# Designing a minibinder against a helix-turn-helix protein

The target is a helix-turn-helix domain-containing protein from Bacillota.

Target sequence: MQKQRVKTSMSVPEMGKMLGLGKVESYWLVKKNYFKTIQAAGRMRVMLDSFEDWYAGQFHYKKVDGTPPGEKWRHTTMSVPEMADLLGLKSGTAYDLVKRGYFETTLIDRRIRIITSSFEAWYQKQSHYVKISERSNENGIYREA

Starting binder: QNSPFSDEEYLRLAKELFRWFEEETGGAYDLTAKYVSKAFDKAEQMAVENGVPPEDRHDFVNKVMSHFFDLLEEAKAQQ

Predicted structure:
Amino acid sequence: MQKQRVKTSMSVPEMGKMLGLGKVESYWLVKKNYFKTIQAAGRMRVMLDSFEDWYAGQFHYKKVDGTPPGEKWRHTTMSVPEMADLLGLKSGTAYDLVKRGYFETTLIDRRIRIITSSFEAWYQKQSHYVKISERSNENGIYREA
Amino acid sequence: QNSPFSDEEYLRLAKELFRWFEEETGGAYDLTAKYVSKAFDKAEQMAVENGVPPEDRHDFVNKVMSHFFDLLEEAKAQQ
């Protein structure tokens, strides 16, 4: 069995390349103090466990390799655009629906996240909106509450 | 592009900031997250002291800090 040493830290330039940031932008991110850093041999090291935990909880920064941010929230929340697509709504209508307060939301990085369980509970109790996936276009049949 | 400060002036300001950093660290050049924050704050202070309007300060700070990080890397390469 071949054992590999697990990388536990990265340099600030390595973090910058991972996120598509320039040198100064990378240090702006360090300034935000979102993740743990240490000094090793006179050089700053970004602690990967802390960094990845932060990355999983935020939506602003995106890895250039396509790894999606915000993984902590992916299964328990959805964005307003995702809800709009789910119900076949225009953007403005979806934001108006959120504003009415029928289901719980939270803010993550200034983005509205809809609490999926709260949305689903509301959805089952109302009859006005129908998910795109539940529409029968060939027969025009919609679910009624 | 139409910055009121030349690249040479940004470098001079960055050297001033770097001397502050050397004094703060006793020449150890350990750029901790605390000192990253302090360096950005001092560059902002330099923008205010040089009469930079608020809307131009982010660009000013970025140009000073770019030179500052270059100076730091040069100093570390000499160790």

All structures and effects on binding described here are computed by a prediction model, not measured in a laboratory.

## Tyr29Ser/Phe40Glu/Met65Asn

Q: What happens when three large binder side chains, in a loop, helix 2 and helix 3, become smaller and more polar?

A: Predicted affinity decreases sharply, and the model cannot place the mutant reliably. In the starting binder, Phe40 lies against the target's Val24, Tyr27, Trp28 and Lys31, while Tyr29 and Met65 only graze the target. Putting a charge on that largely hydrophobic patch is the likeliest cause, though the changes are not tested separately.

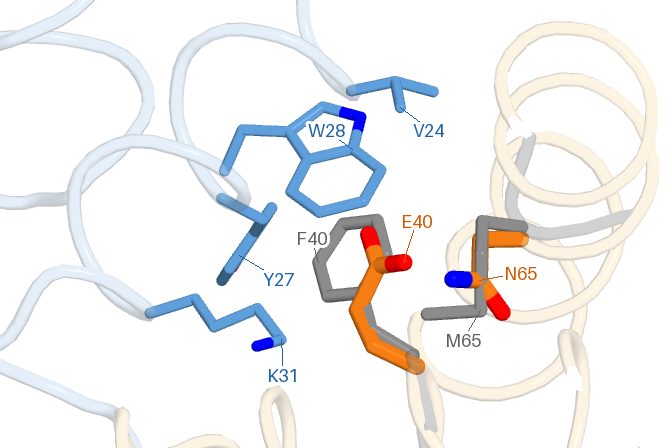
Phe40Glu/Met65Asn laid onto the starting pose near target Val24, Tyr27, Trp28 and Lys31, with old side chains gray, new ones orange and target residues blue. Only one of the repeated predictions is pictured each time, with dashes for its possible hydrogen bonds; the text follows the consensus of the predictions, so the two can differ.

## Leu31Trp/Glu73Gln

Q: What about a tryptophan in the binder's loop, with an amide replacing an acid in helix 3?

A: This mutant is far less likely to bind, by the model, and has no dependable pose. Binder Leu31 ordinarily rests on target Tyr27 and makes a backbone hydrogen bond to target Gln39, while binder Glu73 pairs with target Arg43. The indole may be too bulky, and glutamine cannot form the salt bridge.

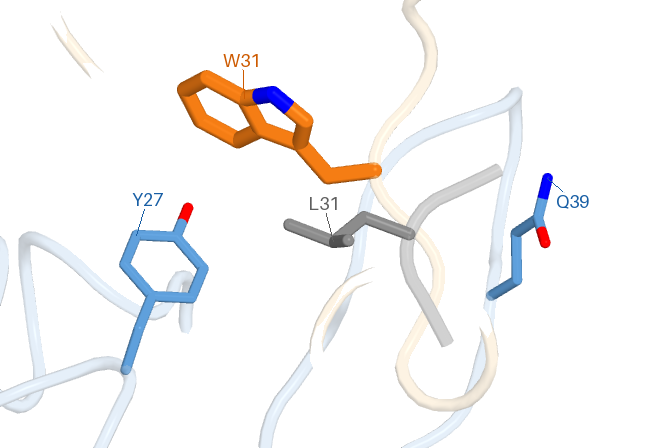
Leu31Trp beside target Tyr27 and Gln39.

## Leu31Ile/Val36Gln

Q: Suppose the loop leucine becomes its isomer and a helix 2 valine becomes glutamine?

A: Computed binding goes down steeply, leaving no convincing complex. Both original side chains touch the ring of target Tyr27. Moving a branch and introducing a long polar group could each disturb that fit.

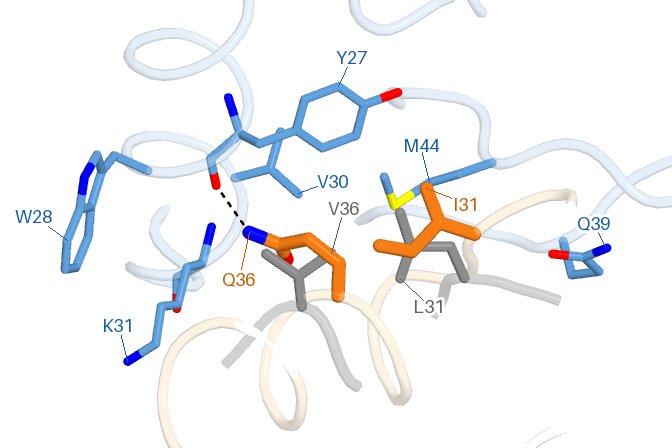
Leu31Ile/Val36Gln among target Tyr27, Val30, Lys31 and Gln39.

## Val36Ile/Lys76Tyr

Q: How does the binder respond to one extra carbon in helix 2 and an aromatic ring late in helix 3?

A: It is predicted to bind much worse, and its placement becomes uncertain. Binder Val36 starts against target Tyr27, and binder Lys76 lies along target Arg43 while hydrogen bonding to the backbone of target Gly42. Tyrosine may fit that loop poorly, but the isoleucine could also be responsible.

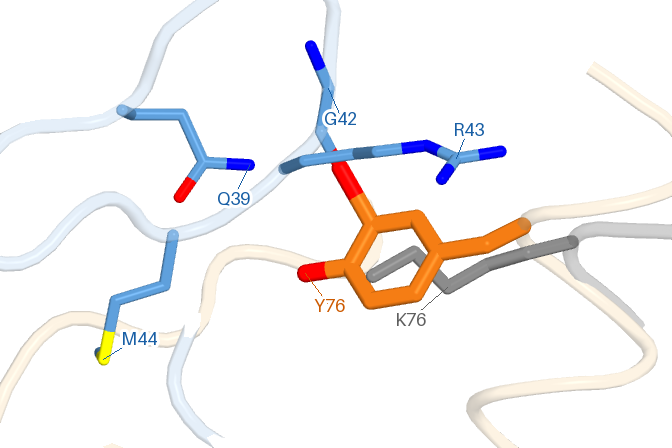
Lys76Tyr near target Gln39, Gly42, Arg43 and Met44.

## Asp41Glu/Lys76Arg

Q: What if two changes, in helices 2 and 3, both preserve charge?

A: The mutant underperforms in silico, so the starting binder remains the current lead. Binder Asp41 forms a salt bridge with target Lys31, and binder Lys76 reaches target Gly42. No trustworthy pose shows what replaces these contacts, but the result suggests that length and shape matter along with charge.

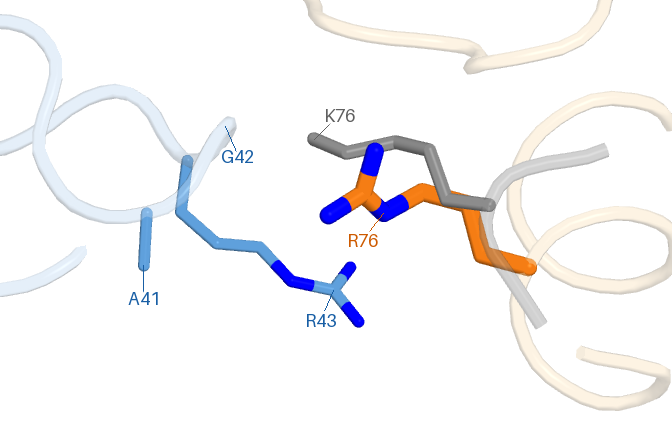
Lys76Arg beside target Ala41, Gly42 and Arg43.

## Trp20Ala/Asp59Ala

Q: What comes of trimming one residue in helix 1 and another in helix 3 to alanine?

A: Predicted affinity increases, and this mutant becomes the current lead. Neither position touches the target consistently, before or after, so the contacts do not explain the gain.

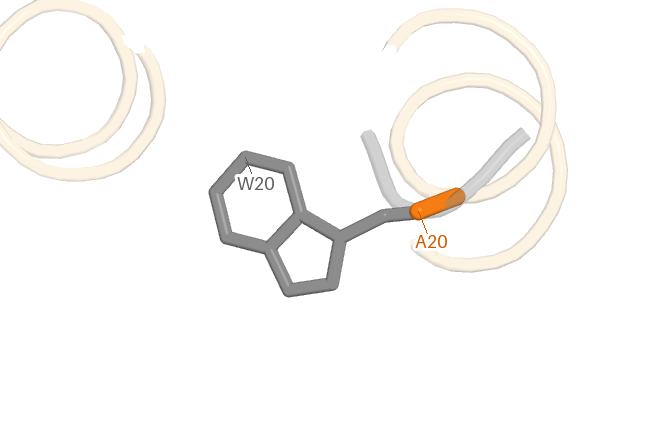
Trp20Ala, with no target residue near enough to draw.

## Ala33Gln/Val36Leu/Lys76Gln

Q: How do two longer side chains in helix 2 fare alongside a neutral amide at binder position 76?

A: Computed binding goes up, and all three changes carry forward. Where alanine hardly reached the target, binder Gln33 hydrogen bonds to the backbone of target Val30 and Lys31 and rests against target Val30 and Asn33. Binder Leu36 keeps the contact with target Tyr27 and adds Val30 and Lys31.

Binder Gln76 gives up the bond to target Gly42 but makes a backbone hydrogen bond with target Arg43, and no longer holds a positive charge beside it. Elsewhere, binder Asp30 meets target Gly42, and binder Glu73 pairs with target Lys23. Any of these may contribute.

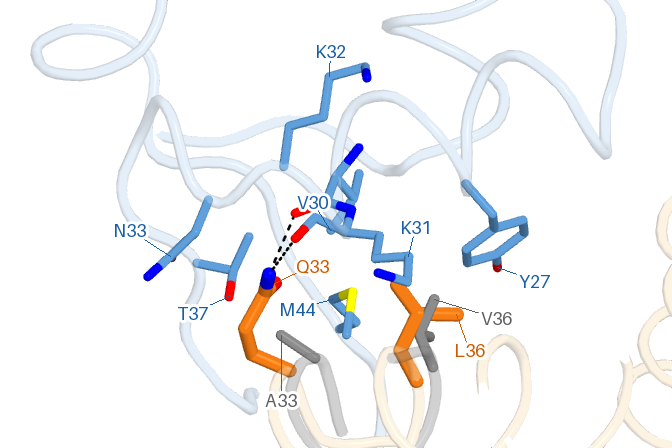
Ala33Gln/Val36Leu with target Tyr27, Val30, Lys31 and Asn33.

## Ser37Arg/Gln76Glu

Q: What follows from adding a positive charge to helix 2 and a negative one to helix 3?

A: The mutant is predicted to bind worse than the current lead. Binder Glu76 gains a salt bridge with target Arg43, and binder Arg37 touches target Lys31 as serine did. However, that lysine loses its salt bridge with binder Asp41 and its backbone bond with binder Gln33, which now bonds to target Asn33. Binder Asp30 also leaves target Gly42. Arginine beside lysine plausibly costs more than the new pair returns.

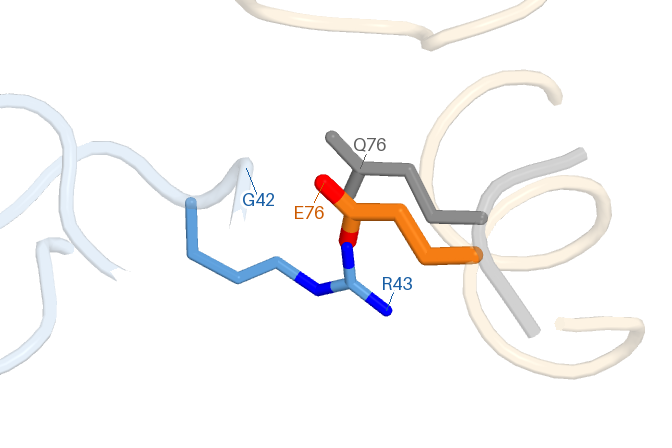
Gln76Glu next to target Gly42 and Arg43.

## Leu31Met/Phe69Gly

Q: And a flexible methionine in the loop, together with glycine in helix 3?

A: Predicted affinity decreases greatly, with no reliable bound arrangement. Binder Phe69 covers target Lys23, Val24 and Tyr27, sharing the tyrosine with binder Leu31. Glycine removes that cover and tends to loosen helices, which makes it a strong suspect, although methionine may add to the loss.

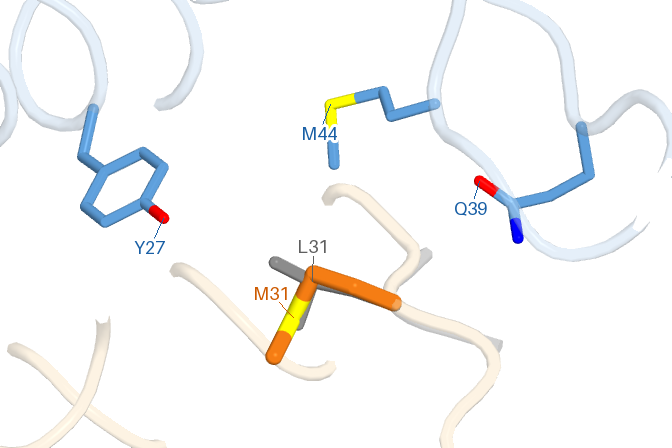
Leu31Met near target Tyr27, Gln39 and Met44.

## Leu31Phe/Gln33Met/Phe69His

Q: What if the loop gains a ring, helix 2 a methionine and helix 3 a histidine?

A: By the model, binding is much less likely, and no clear pose emerges. Methionine cannot reproduce the side-chain hydrogen bonds of binder Gln33 to the target backbone. The other two changes reshape the hydrophobic contacts around target Tyr27, so several losses may coincide.

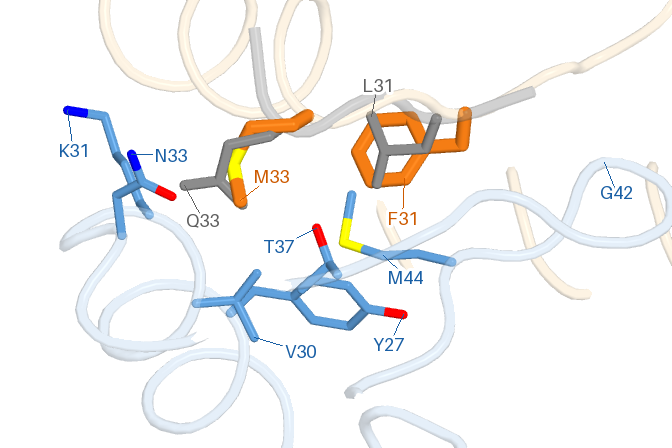
Leu31Phe/Gln33Met among target Tyr27, Val30, Lys31 and Asn33.

## Leu36Thr/Asp70Asn

Q: Where do a small hydroxyl-bearing residue in helix 2 and one fewer acid in helix 3 leave the binder?

A: It outperforms the current lead in silico and takes its place. Binder Thr36 still touches target Tyr27 and Val30, though both it and binder Ser37 ease off target Lys31. Binder Asn70 holds target Lys23 with a hydrogen bond in place of a salt bridge. Meanwhile, target Gln39 gains a hydrogen bond from binder Asp30 and a contact with binder Thr32. A better-seated loop may explain the gain, but neither change can be credited alone.

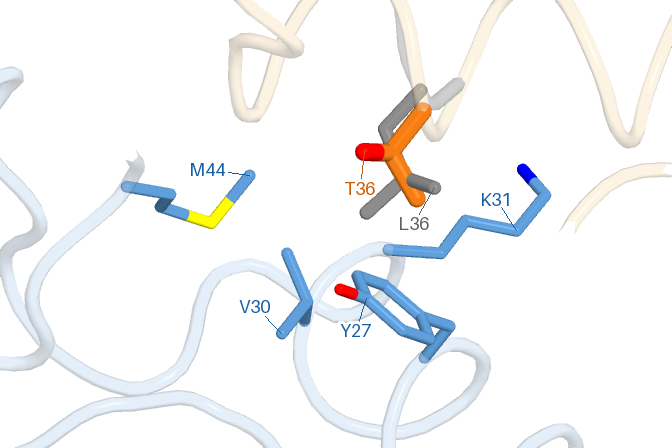
Leu36Thr with target Tyr27, Val30, Lys31 and Met44.

## Ala28Ser/Asp30Val/Ser66Gly

Q: What is the effect of two loop changes combined with a glycine at binder position 66?

A: Computed binding is about level, and the current lead stays. Binder Val30 loses aspartate's hydrogen bond to target Gln39 but still lies against it and target Gly42. New contacts, binder Leu31 with target Met44 and binder Thr36 with target Lys31, may compensate. Binder positions 28 and 66 have little contact either way.

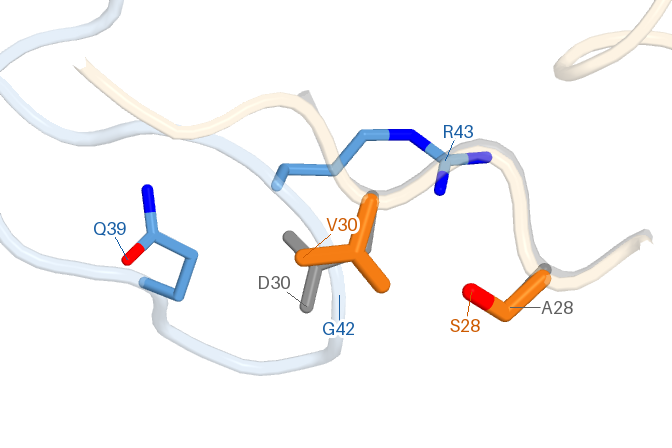
Ala28Ser/Asp30Val near target Gln39, Gly42 and Arg43.

## Asp30Asn/Phe40Tyr

Q: How about neutralizing the loop aspartate and adding a hydroxyl to the helix 2 phenylalanine?

A: The mutant is predicted to bind far worse. Binder Tyr40 keeps phenylalanine's partners and adds a hydrogen bond to the backbone of target Val24, while binder Asn30 loses target Gln39. Binder Gln33 trades its bond to target Lys31 for one to target Asn33, binder Thr36 leaves target Val30, and binder Asn62 loses its bond to target Trp28. Accommodating the hydroxyl may shift the wider interface.

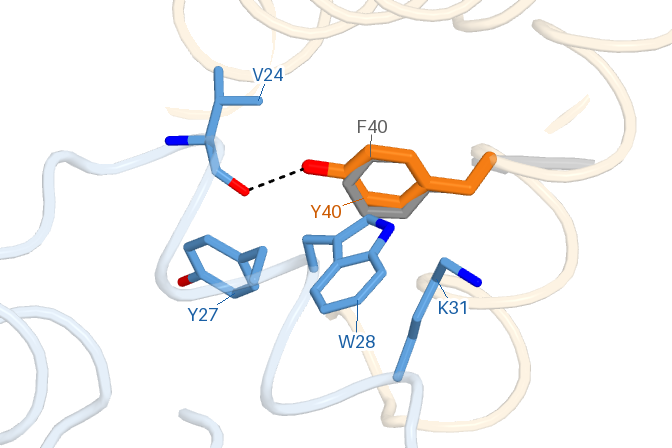
Phe40Tyr against target Val24, Tyr27, Trp28 and Lys31.

## Ala28Gly/Glu73Asp/Gln79Met

Q: What do a loop glycine, a shorter acid in helix 3 and a terminal methionine do together?

A: Predicted affinity is essentially unchanged, and the changes are not kept. Binder Asp73 preserves the salt bridge with target Lys23, with less packing. Binder Met79 loses glutamine's hydrogen bond to target Arg43, and binder Gly28 loses a glancing contact there. These edge contacts appear dispensable.

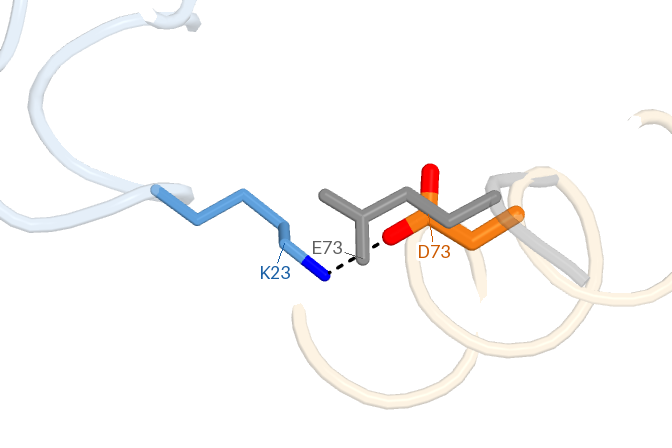
Glu73Asp beside target Lys23.

## Thr32Gln/Ser37Trp

Q: Suppose two small hydroxyl-bearing residues, in the loop and helix 2, both grow?

A: Computed binding goes down a long way, and the model settles on no credible complex. In the current lead, Thr32 sits against target Gln39 and Ser37 just brushes target Lys31. There may be too little room for one or both replacements.

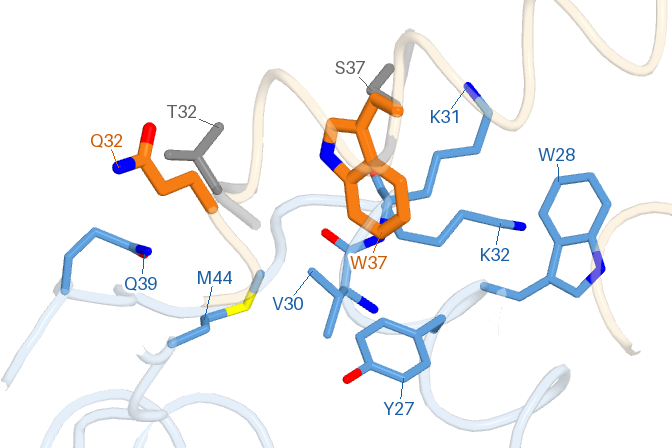
Thr32Gln/Ser37Trp laid onto the current lead's pose near target Tyr27, Trp28, Lys31 and Gln39.

## Gln33Asn/Asn62Trp/Glu73Asp

Q: What results from shortening an amide and an acid while placing tryptophan in helix 3?

A: This mutant underperforms heavily in silico. The binder's new Asn33 reaches the target's Asn33 and Met44 but lacks glutamine's backbone bonds. Binder Trp62 lies on target Val24, Glu25 and Trp28, without asparagine's hydrogen bond to that tryptophan. Binder Asp30 and Leu31 also lose their bonds to target Gln39. Binder Asp73 keeps its salt bridge and was tolerated earlier, so the other changes are likelier causes.

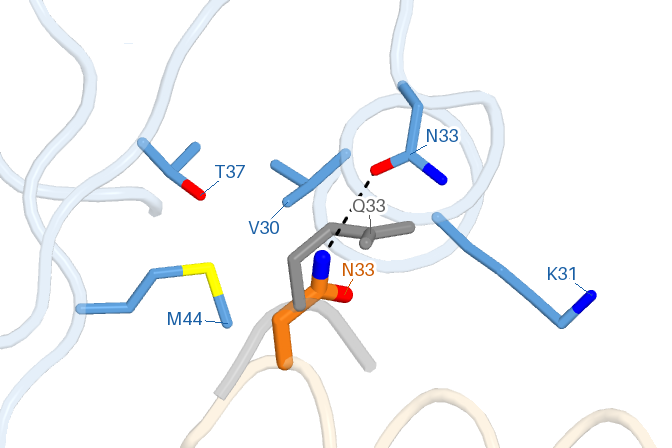
Gln33Asn among target Val30, Lys31, Asn33 and Met44.

## What the target wants from a binder

The best design is the Leu36Thr/Asp70Asn mutant, which differs from the start by Trp20Ala/Ala33Gln/Val36Thr/Asp59Ala/Asp70Asn/Lys76Gln. It is predicted to bind far better than the starting binder, with a confidently modelled interface.

Final binder: QNSPFSDEEYLRLAKELFRAFEEETGGAYDLTQKYTSKAFDKAEQMAVENGVPPEDRHAFVNKVMSHFFNLLEEAQAQQ

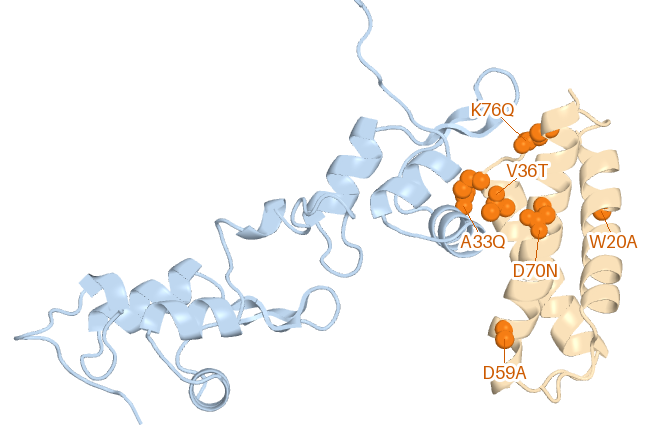
The whole final complex, with the target pale blue, the binder pale orange and side chains that differ from the start as orange spheres.

The predictions favor a hydrophobic center over target Val24, Tyr27 and Trp28, built from binder Leu31, Phe40 and Phe69, with His58 and Val61 against the tryptophan. Binder position 36 accepts valine, leucine or threonine, while isoleucine and glutamine appear only in losing combinations.

Around that center, they favor polar groups of suitable reach: binder Gln33 for the backbone of target Val30 and Lys31, Asp41 for target Lys31, Asn62 for target Trp28, Asn70 and an acid at 73 for target Lys23, and neutral Gln76 beside target Arg43. The binder loop from 30 to 32 is best kept close to target Gln39.

The predictions argue against replacing binder Leu31 or either of these phenylalanines, putting bulky residues at 37 or 62, and gaining one bond at the expense of an existing network. Because every mutant combines changes, each preference for a single position remains an inference.